# Minibinder variants against a Bacillota sigma-70 family RNA polymerase sigma factor

Target sequence: MEDRELLQRILGGDKDAFAELVQRYYKNIYNLAYRMTGNREDSMDVTQEVLLRVYRAIRSFDPEKPFLPWVYRITWNICADRGRKIGRTPREDSIDDNEMESIKLRSQEPGPDRSYEKKELKEVLDSAIARLPEGYRELVVMFHVDGLSIKEISDITGMKDTVIKNRLYRGRQMMRKMLESGGITWTA

Starting binder sequence: MPRSREELEREIAELLEEAFELMGERGEEARRTMERALENGVPFEEVAEIMLIILGNADNPEPIRRRIKRIARRAMRLVEELQALR

In silico complex, binder last:
């Protein structure tokens, strides 16, 4: 509803509405680009290219459709094209629990301890998500944080539903292990 | 007295440069990104508008963040004025 109102104002020529819509989703765009490119300079370039494409195409966008999946598809496609030119693409290999421990995680920070009990649970979850391997973190964020459906994620990434579901399952298992080793206990 | 296109572009560029300088290394990255877009033929007002949005949303420490937002607000009004010259 709120995006629809901004989109209708944009169609009517309201420049402030475009900036407000972008401000709402800037972090989503930049963070996806960063997760896919691996560095800040490339992420900035991708973000600018995404915003330019959105800027030029927004008047043709169907305001009845969800905006974030559309922007994510643009972002994903730009990053995938850049990865093809430099030979870097996400793997779709199956990974079992034993292989999860051999995967090099991005973060090497120790888990939080009890002296940070006032620290929000969201910060702990965000840290665990950041430690997921490439190809898992993006999907976990899209599904569990952004609330996108499996169908929407499939449309963005080109992955089959079964691949997405398997990676989400394995991503949750990796996070469960990280949280349990950090002293956070899960109840089934 | 209404400003010409050239005057508006100059003023916008000066404000962008002020913001880039405040951001240090990240400002240098942003400047290069803008320059690449201009070299690729993107119209100045489009690049400037997008860059101001990027800069206004960049994750900077609060004293710098507030100054960048103020600069971006001023520059965006000039961009709107530039776009209205048609």
């Amino acid at each position: 509803m709120e995006d629809r109102e901004l989109l209708q104002r944009i169609l009517g020529g309201d420049k402030d509405a475009f900036a407000e819509l972008v401000q709402r989703y800037y972090k989503n765009i930049y963070n996806l680009a960063y997760r896919m490119t691996g560095n800040r300079e490339d992420s900035m370039d991708v973000t600018q290219e995404v915003l330019l494409r959105v800027y030029r195409a927004i008047r043709s966008f169907d305001p009845e459709k969800p905006f974030l999946p559309w922007v994510y598809r643009i972002t994903w496609n730009i990053c995938a094209d850049r990865g093809r030119k430099i030979g870097r693409t996400p793997r779709e290999d199956s990974i079992d629990d034993n292989e999860m421990e051999s995967i090099k995680l991005r973060s090497q920070e120790p888990g939080p301890d009890r002296s940070y009990e006032k620290k929000e649970l969201k910060e702990v979850l965000d840290s665990a998500i950041a430690r997921l391997p490439e190809g898992y973190r993006e999907l976990v964020v899209m599904f569990h944080v952004d609330g996108l459906s499996i169908k929407e994620i499939s449309d963005i990434t080109g992955m089959k539903d079964t691949v997405i579901k398997n990676r989400l399952y394995r991503g949750r298992q990796m996070m469960r292990k990280m949280l349990e080793s950090g002293g956070i206990t899960w109840t089934a | 007295m209404p400003r010409s296109r050239e005057e508006l572009e100059r003023e916008i560029a000066e404000l962008l440069e002020e913001a880039f300088e405040l951001m240090g290394e990240r400002g240098e990255e942003a400047r290069r990104t803008m320059e690449r877009a201009l070299e690729n033929g993107v119209p100045f007002e489009e690049v400037a508008e997008i860059m101001l949005i990027i800069l206004g949303n960049a994750d900077n420490p609060e004293p710098i963040r507030r100054r960048i937002k103020r600069i971006a607000r001023r520059a965006m009004r000039l961009v709107e004025e530039l776009q209205a010259l048609r």

All structures and outcomes here are computed predictions of the interface, not laboratory measurements.

## Binder helix 3 and the flanking loops

The first candidate made the change Glu46Ile in the starting design, the initial template, and predicted affinity fell sharply. Binder Glu46, in helix 3, had rested against target Tyr55 and formed a salt bridge with target Arg56. With isoleucine there, the binder could not be placed reliably. Isoleucine offers nonpolar surface but cannot pair with arginine, so the missing charge was a likely cause.

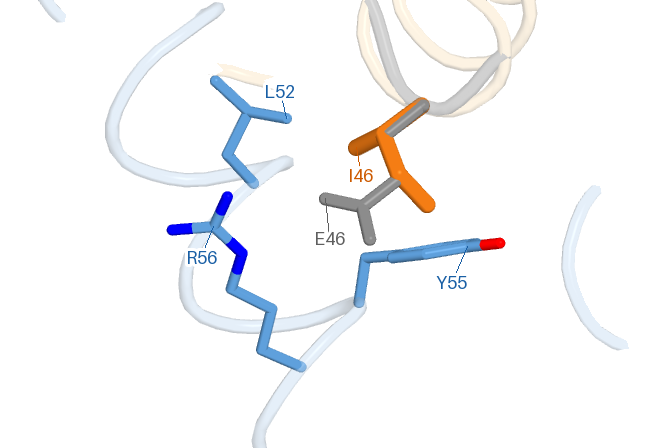
Glu46Ile overlaid on the template's pose, with the old side chain gray, the new one orange, and target Leu52, Tyr55 and Arg56 blue. Each close-up shows one of several predicted models, with close polar atoms joined by dashes; only those that persist from model to model count as bonds in the text.

Arg32Asp and Val42Leu, made together in the same template, were predicted to bind far worse. Binder Arg32, in helix 2, had formed a salt bridge with target Glu41, while the binder's loop residue Val42 had only grazed target Leu52 and Arg56. No dependable complex emerged. Aspartate may have repelled target Glu41, or the larger leucine may have crowded the loop, but the two effects could not be separated.

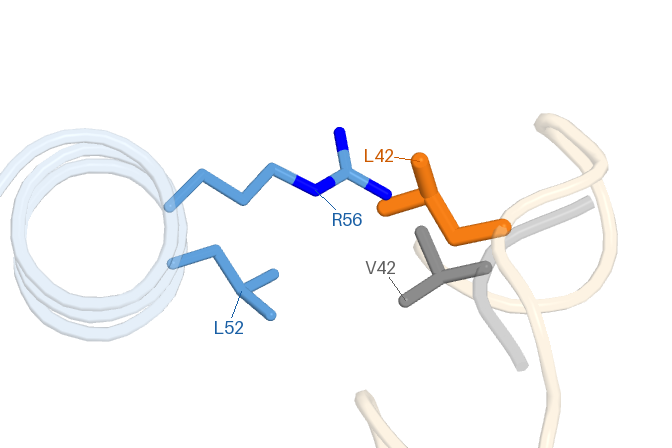
Val42Leu beside target Leu52 and Arg56.

With Ala58Tyr, predicted affinity rose. Alanine, in the binder loop after helix 3, had made no consistent contact with the target, whereas tyrosine reached target Met44. An aromatic ring sits well against methionine's flexible, sulfur-containing side chain, and this added packing probably explained the gain, even though binder Ile50 lost touch with target Phe18. This candidate became the template.

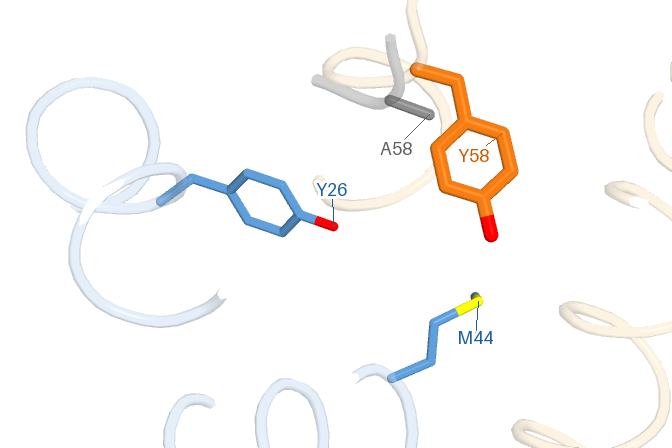
Ala58Tyr with target Tyr26 and Met44.

Val42Glu lowered predicted affinity by a wide margin. In the new template, binder Val42 lay against target Leu52, and the glutamate version had no trustworthy placement. Holding a charge against leucine is generally costly, because the carboxylate gives up water without gaining a partner. That may have been the problem here, despite the positive target Arg56 nearby.

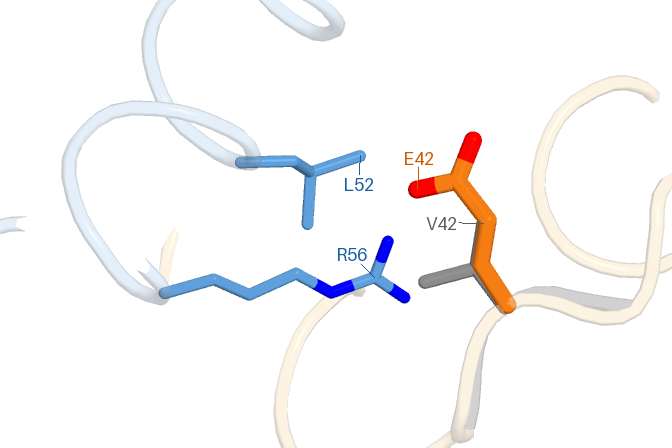
Val42Glu overlaid on the template's pose, near target Leu52 and Arg56.

Glu46Ile was then tried in the template carrying Tyr58, and it was again predicted to bind far worse. Here binder Glu46 had contributed its salt bridge to target Arg56 without the earlier packing on target Tyr55, yet replacing it still left the binding mode uncertain. This strengthened the inference that the charge pair mattered. Glutamate was retained.

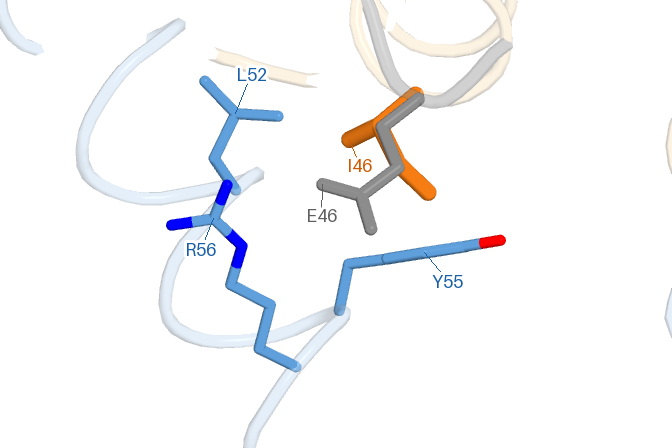
Glu46Ile overlaid on the template's pose, with target Leu52, Tyr55 and Arg56.

## Binder helix 2 and the target's charged patch

The candidate with Glu29Arg was predicted to bind worse. Binder Glu29 had lain against target Arg40 and formed a salt bridge with it. Arginine instead contacted target Glu41 and paired with target Asp45, and the binder shifted. Binder Arg26, Val42 and Ile50 gained packing against target Met44, Arg56 and Phe18, respectively. However, binder Arg32 lost its bridge to target Glu41, and binder Thr33 lost its hydrogen bonds to target Asp45 and Gln48. The new contacts apparently did not repay the disruption of the existing polar network, and the template was kept.

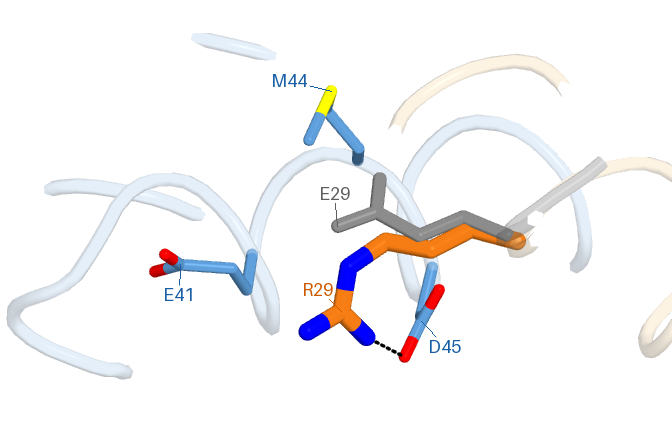
Glu29Arg with the old binder overlaid on the new pose, showing target Glu41, Met44 and Asp45.

## Around target Leu52 and Tyr55

Glu49Thr raised predicted affinity greatly. Binder Glu49, in helix 3, had both packed against target Tyr55 and hydrogen-bonded to it, and threonine kept only the packing. The contacts alone did not explain so large a gain. One possibility is that a short, neutral side chain was cheaper to hold against the ring than a long, charged one, even at the price of a hydrogen bond. Thr49 joined Tyr58 in the template.

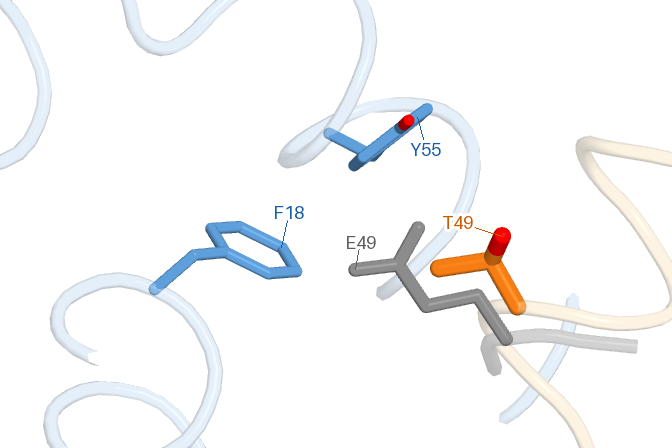
Glu49Thr next to target Phe18 and Tyr55.

The next candidate combined Val42Gln and Pro43Glu in the loop before helix 3, and it was predicted to bind better. Binder Gln42 preserved valine's contact with target Leu52 and added a hydrogen bond to target Gln48. Binder Pro43 had only brushed target Arg56, and Glu43 found no lasting partner. Elsewhere, binder Glu46 gained packing against target Leu52, while binder Thr33 lost a backbone hydrogen bond to target Gln48 and binder Gln83 lost a hydrogen bond to target Tyr55.

Glutamine resembles glutamate in size but is neutral and can donate hydrogen bonds, which may be why it was accepted at position 42. Removing proline could also have relaxed the loop, so neither change could take the credit alone. Both were carried forward.

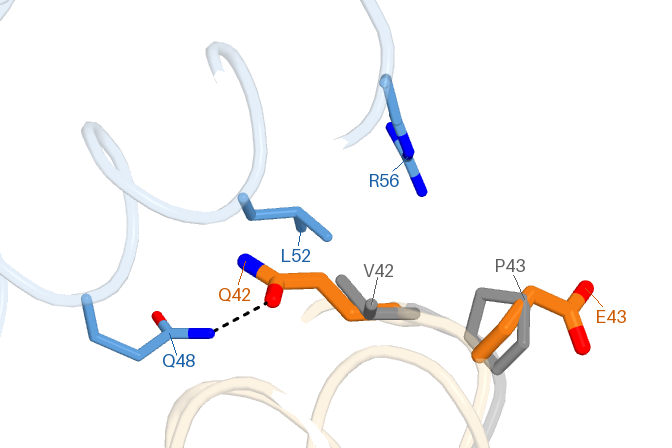
Val42Gln and Pro43Glu with target Gln48, Leu52 and Arg56.

Ile50Ser sent predicted affinity steeply down. Binder Ile50, in helix 3, had nestled among target Gln48, Leu51, Leu52 and Tyr55, and with serine the complex had no well-defined arrangement. A small hydroxyl-bearing side chain probably left this largely hydrophobic site underfilled.

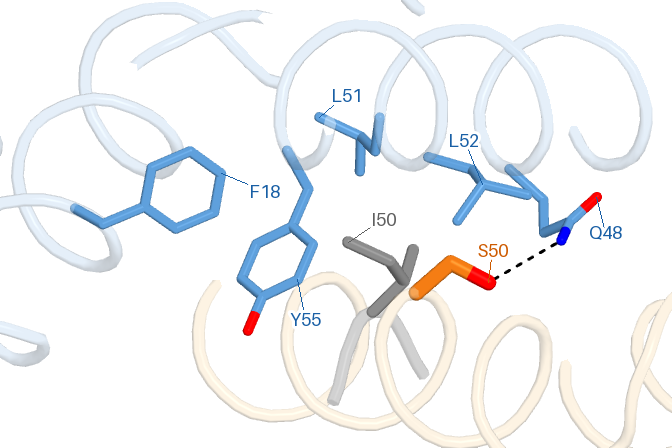
Ile50Ser among target Phe18, Gln48, Leu51, Leu52 and Tyr55.

## Along the contact face of binder helix 3

With Asn57Ser, the binder was predicted to bind much worse than the template. Binder Asn57, at the end of helix 3, had leaned on target Tyr26, whereas the serine candidate could not be positioned with confidence. Serine is also polar, but it may have been too short to reproduce the way asparagine met the aromatic ring.

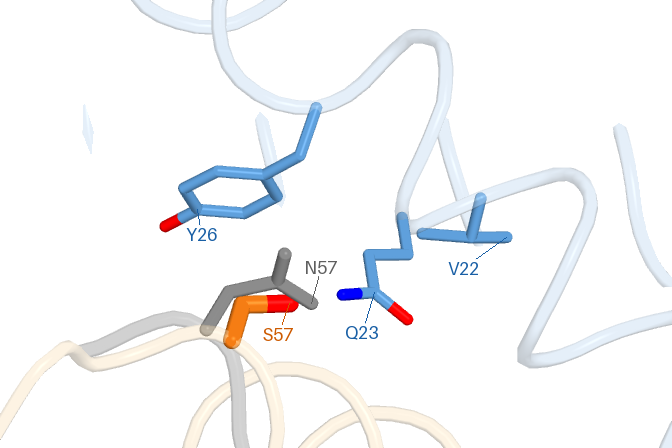
Asn57Ser overlaid on the template's pose, near target Val22, Gln23 and Tyr26.

Pairing Glu29Asp with Ile50Ala produced a large fall in predicted affinity. In the template, binder Glu29 bridged to target Arg40 and binder Ile50 filled the site around target Leu51 and Leu52. Shortening both left no convincing bound structure. The earlier serine result made lost bulk at position 50 a plausible cause, but aspartate's shorter reach toward target Arg40 could also have contributed.

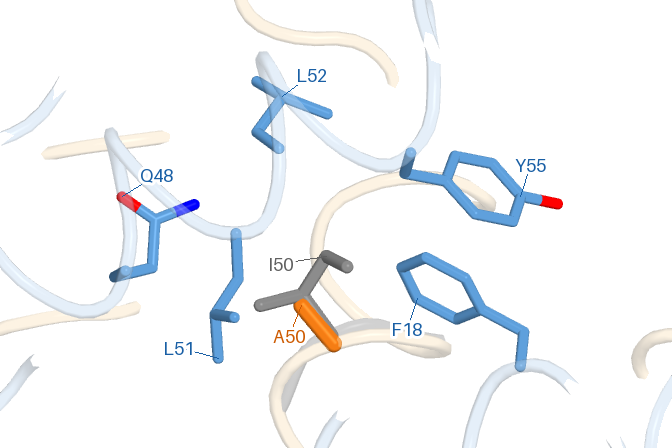
Ile50Ala overlaid on the template's pose, with target Phe18, Gln48, Leu51, Leu52 and Tyr55.

Asn57Gln left predicted affinity about level. The longer amide kept the contact with target Tyr26 and also reached target Gln23. Meanwhile, binder Tyr58 came away from target Met44, and binder Gln42 switched its hydrogen bond from target Gln48 to target Arg56. Gains and losses seemed to balance, and the template kept Asn57.

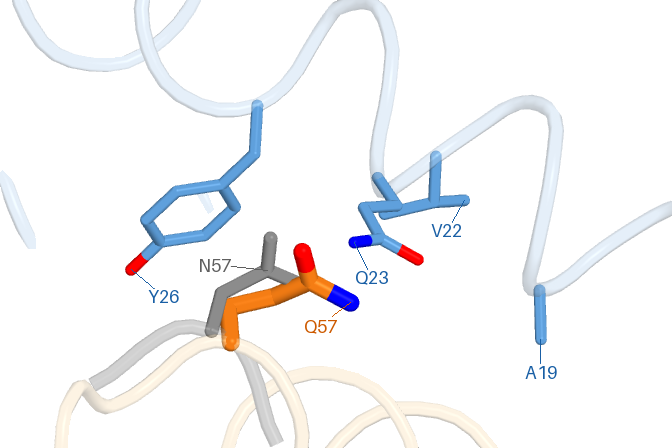
Asn57Gln with target Ala19, Val22, Gln23 and Tyr26.

The Ile50Val candidate was predicted to bind about as well as the template. Valine still touched target Gln48, Leu51 and Leu52, though no longer Tyr55. Binder Thr33 regained its backbone hydrogen bond to target Gln48, and binder Arg36 gained packing against target Asp45. Binder Gln42 again traded target Gln48 for Arg56, while binder Glu46 parted from target Leu52. Valine shares isoleucine's nonpolar character and its branch close to the backbone, which probably preserved the essential fit. Ile50 stayed in the template.

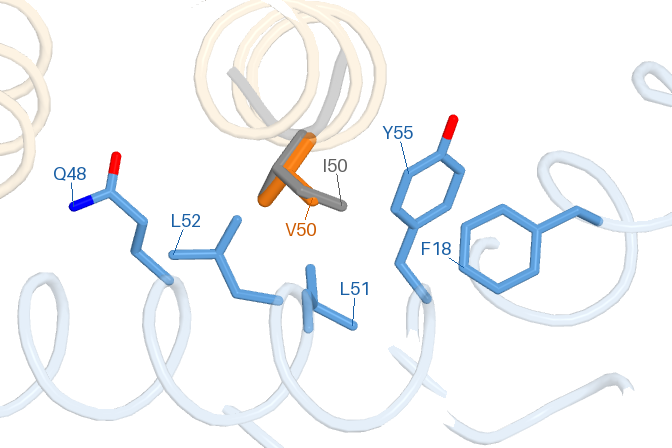
Ile50Val facing target Phe18, Gln48, Leu51, Leu52 and Tyr55.

With Ile50Met, predicted affinity fell heavily. Methionine kept isoleucine's contacts with target Leu51, Leu52 and Tyr55 but reached target Phe18 in place of Gln48, and binder Thr49 lost its packing against target Tyr55. Together with the serine and valine results, this suggested that the site depended on shape as well as hydrophobicity. A long, unbranched chain may have fitted less snugly and disturbed its neighbor.

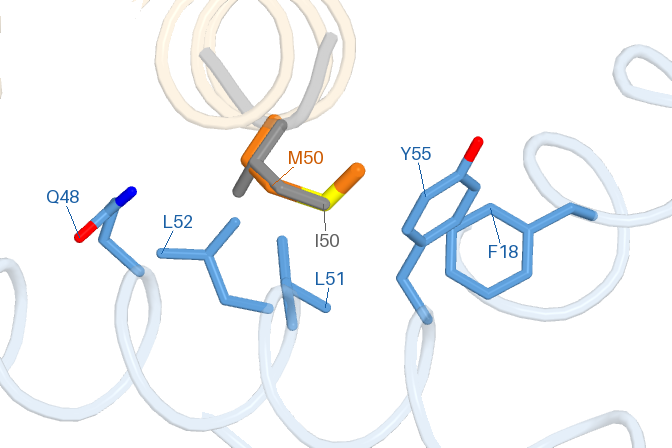
Ile50Met among target Phe18, Gln48, Leu51, Leu52 and Tyr55.

Asn57Leu was predicted to bind far worse and was not adopted. The binder moved, and its residue 57 left target Tyr26 for target His144 and Met175. Binder Gln42 lost its hydrogen bond to target Gln48, binder Ile50 lost its packing on that same residue, and binder Glu46 separated from target Leu52. Leucine is close to asparagine in size but lacks the amide, so it may have favored a different nonpolar surface at the expense of the original fit.

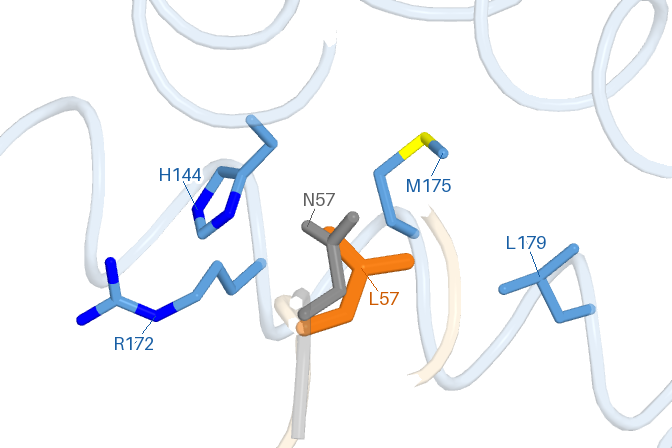
Asn57Leu with the old binder overlaid on the new pose, showing target His144, Arg172, Met175 and Leu179.

## The whole interface

The best design overall carried Val42Gln, Pro43Glu, Glu49Thr and Ala58Tyr. It was predicted to bind far better than the starting design, and its interface was modelled with confidence.

Final binder sequence: MPRSREELEREIAELLEEAFELMGERGEEARRTMERALENGQEFEEVATIMLIILGNYDNPEPIRRRIKRIARRAMRLVEELQALR

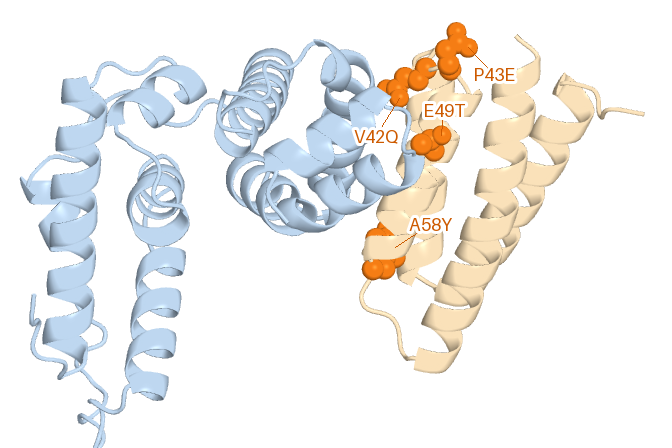
The final complex, with the target pale blue, the binder pale orange, and side chains that differ from the start as orange spheres.

## What the target wants from a binder

The predictions favored a hydrophobic face on binder helix 3. Position 50 did best with isoleucine or valine against target Gln48, Leu51 and Leu52. Binder Ile53 covered target Phe18, Ala19 and Val22, and binder Ile54 met target Tyr26, Gln48 and Leu51, although neither position was varied. Around this core, the preferred binder residues were threonine at 49 against target Tyr55, an amide at 57 against target Tyr26, and tyrosine at 58 against target Met44. Binder Gln42, beside target Gln48 and Leu52, was favored together with binder Glu43.

Complementary charges completed the modelled interface: binder Glu46 with target Arg56, binder Glu29 with target Arg40, and the unvaried binder Arg36 with target Glu41 and Asp45. On the binder, the predictions argued against trading the charge at 46 for isoleucine, reversing the charge at 29, or placing glutamate at 42. They also disfavored serine or methionine at 50 and serine or leucine at 57, positions where only close chemical relatives preserved predicted affinity.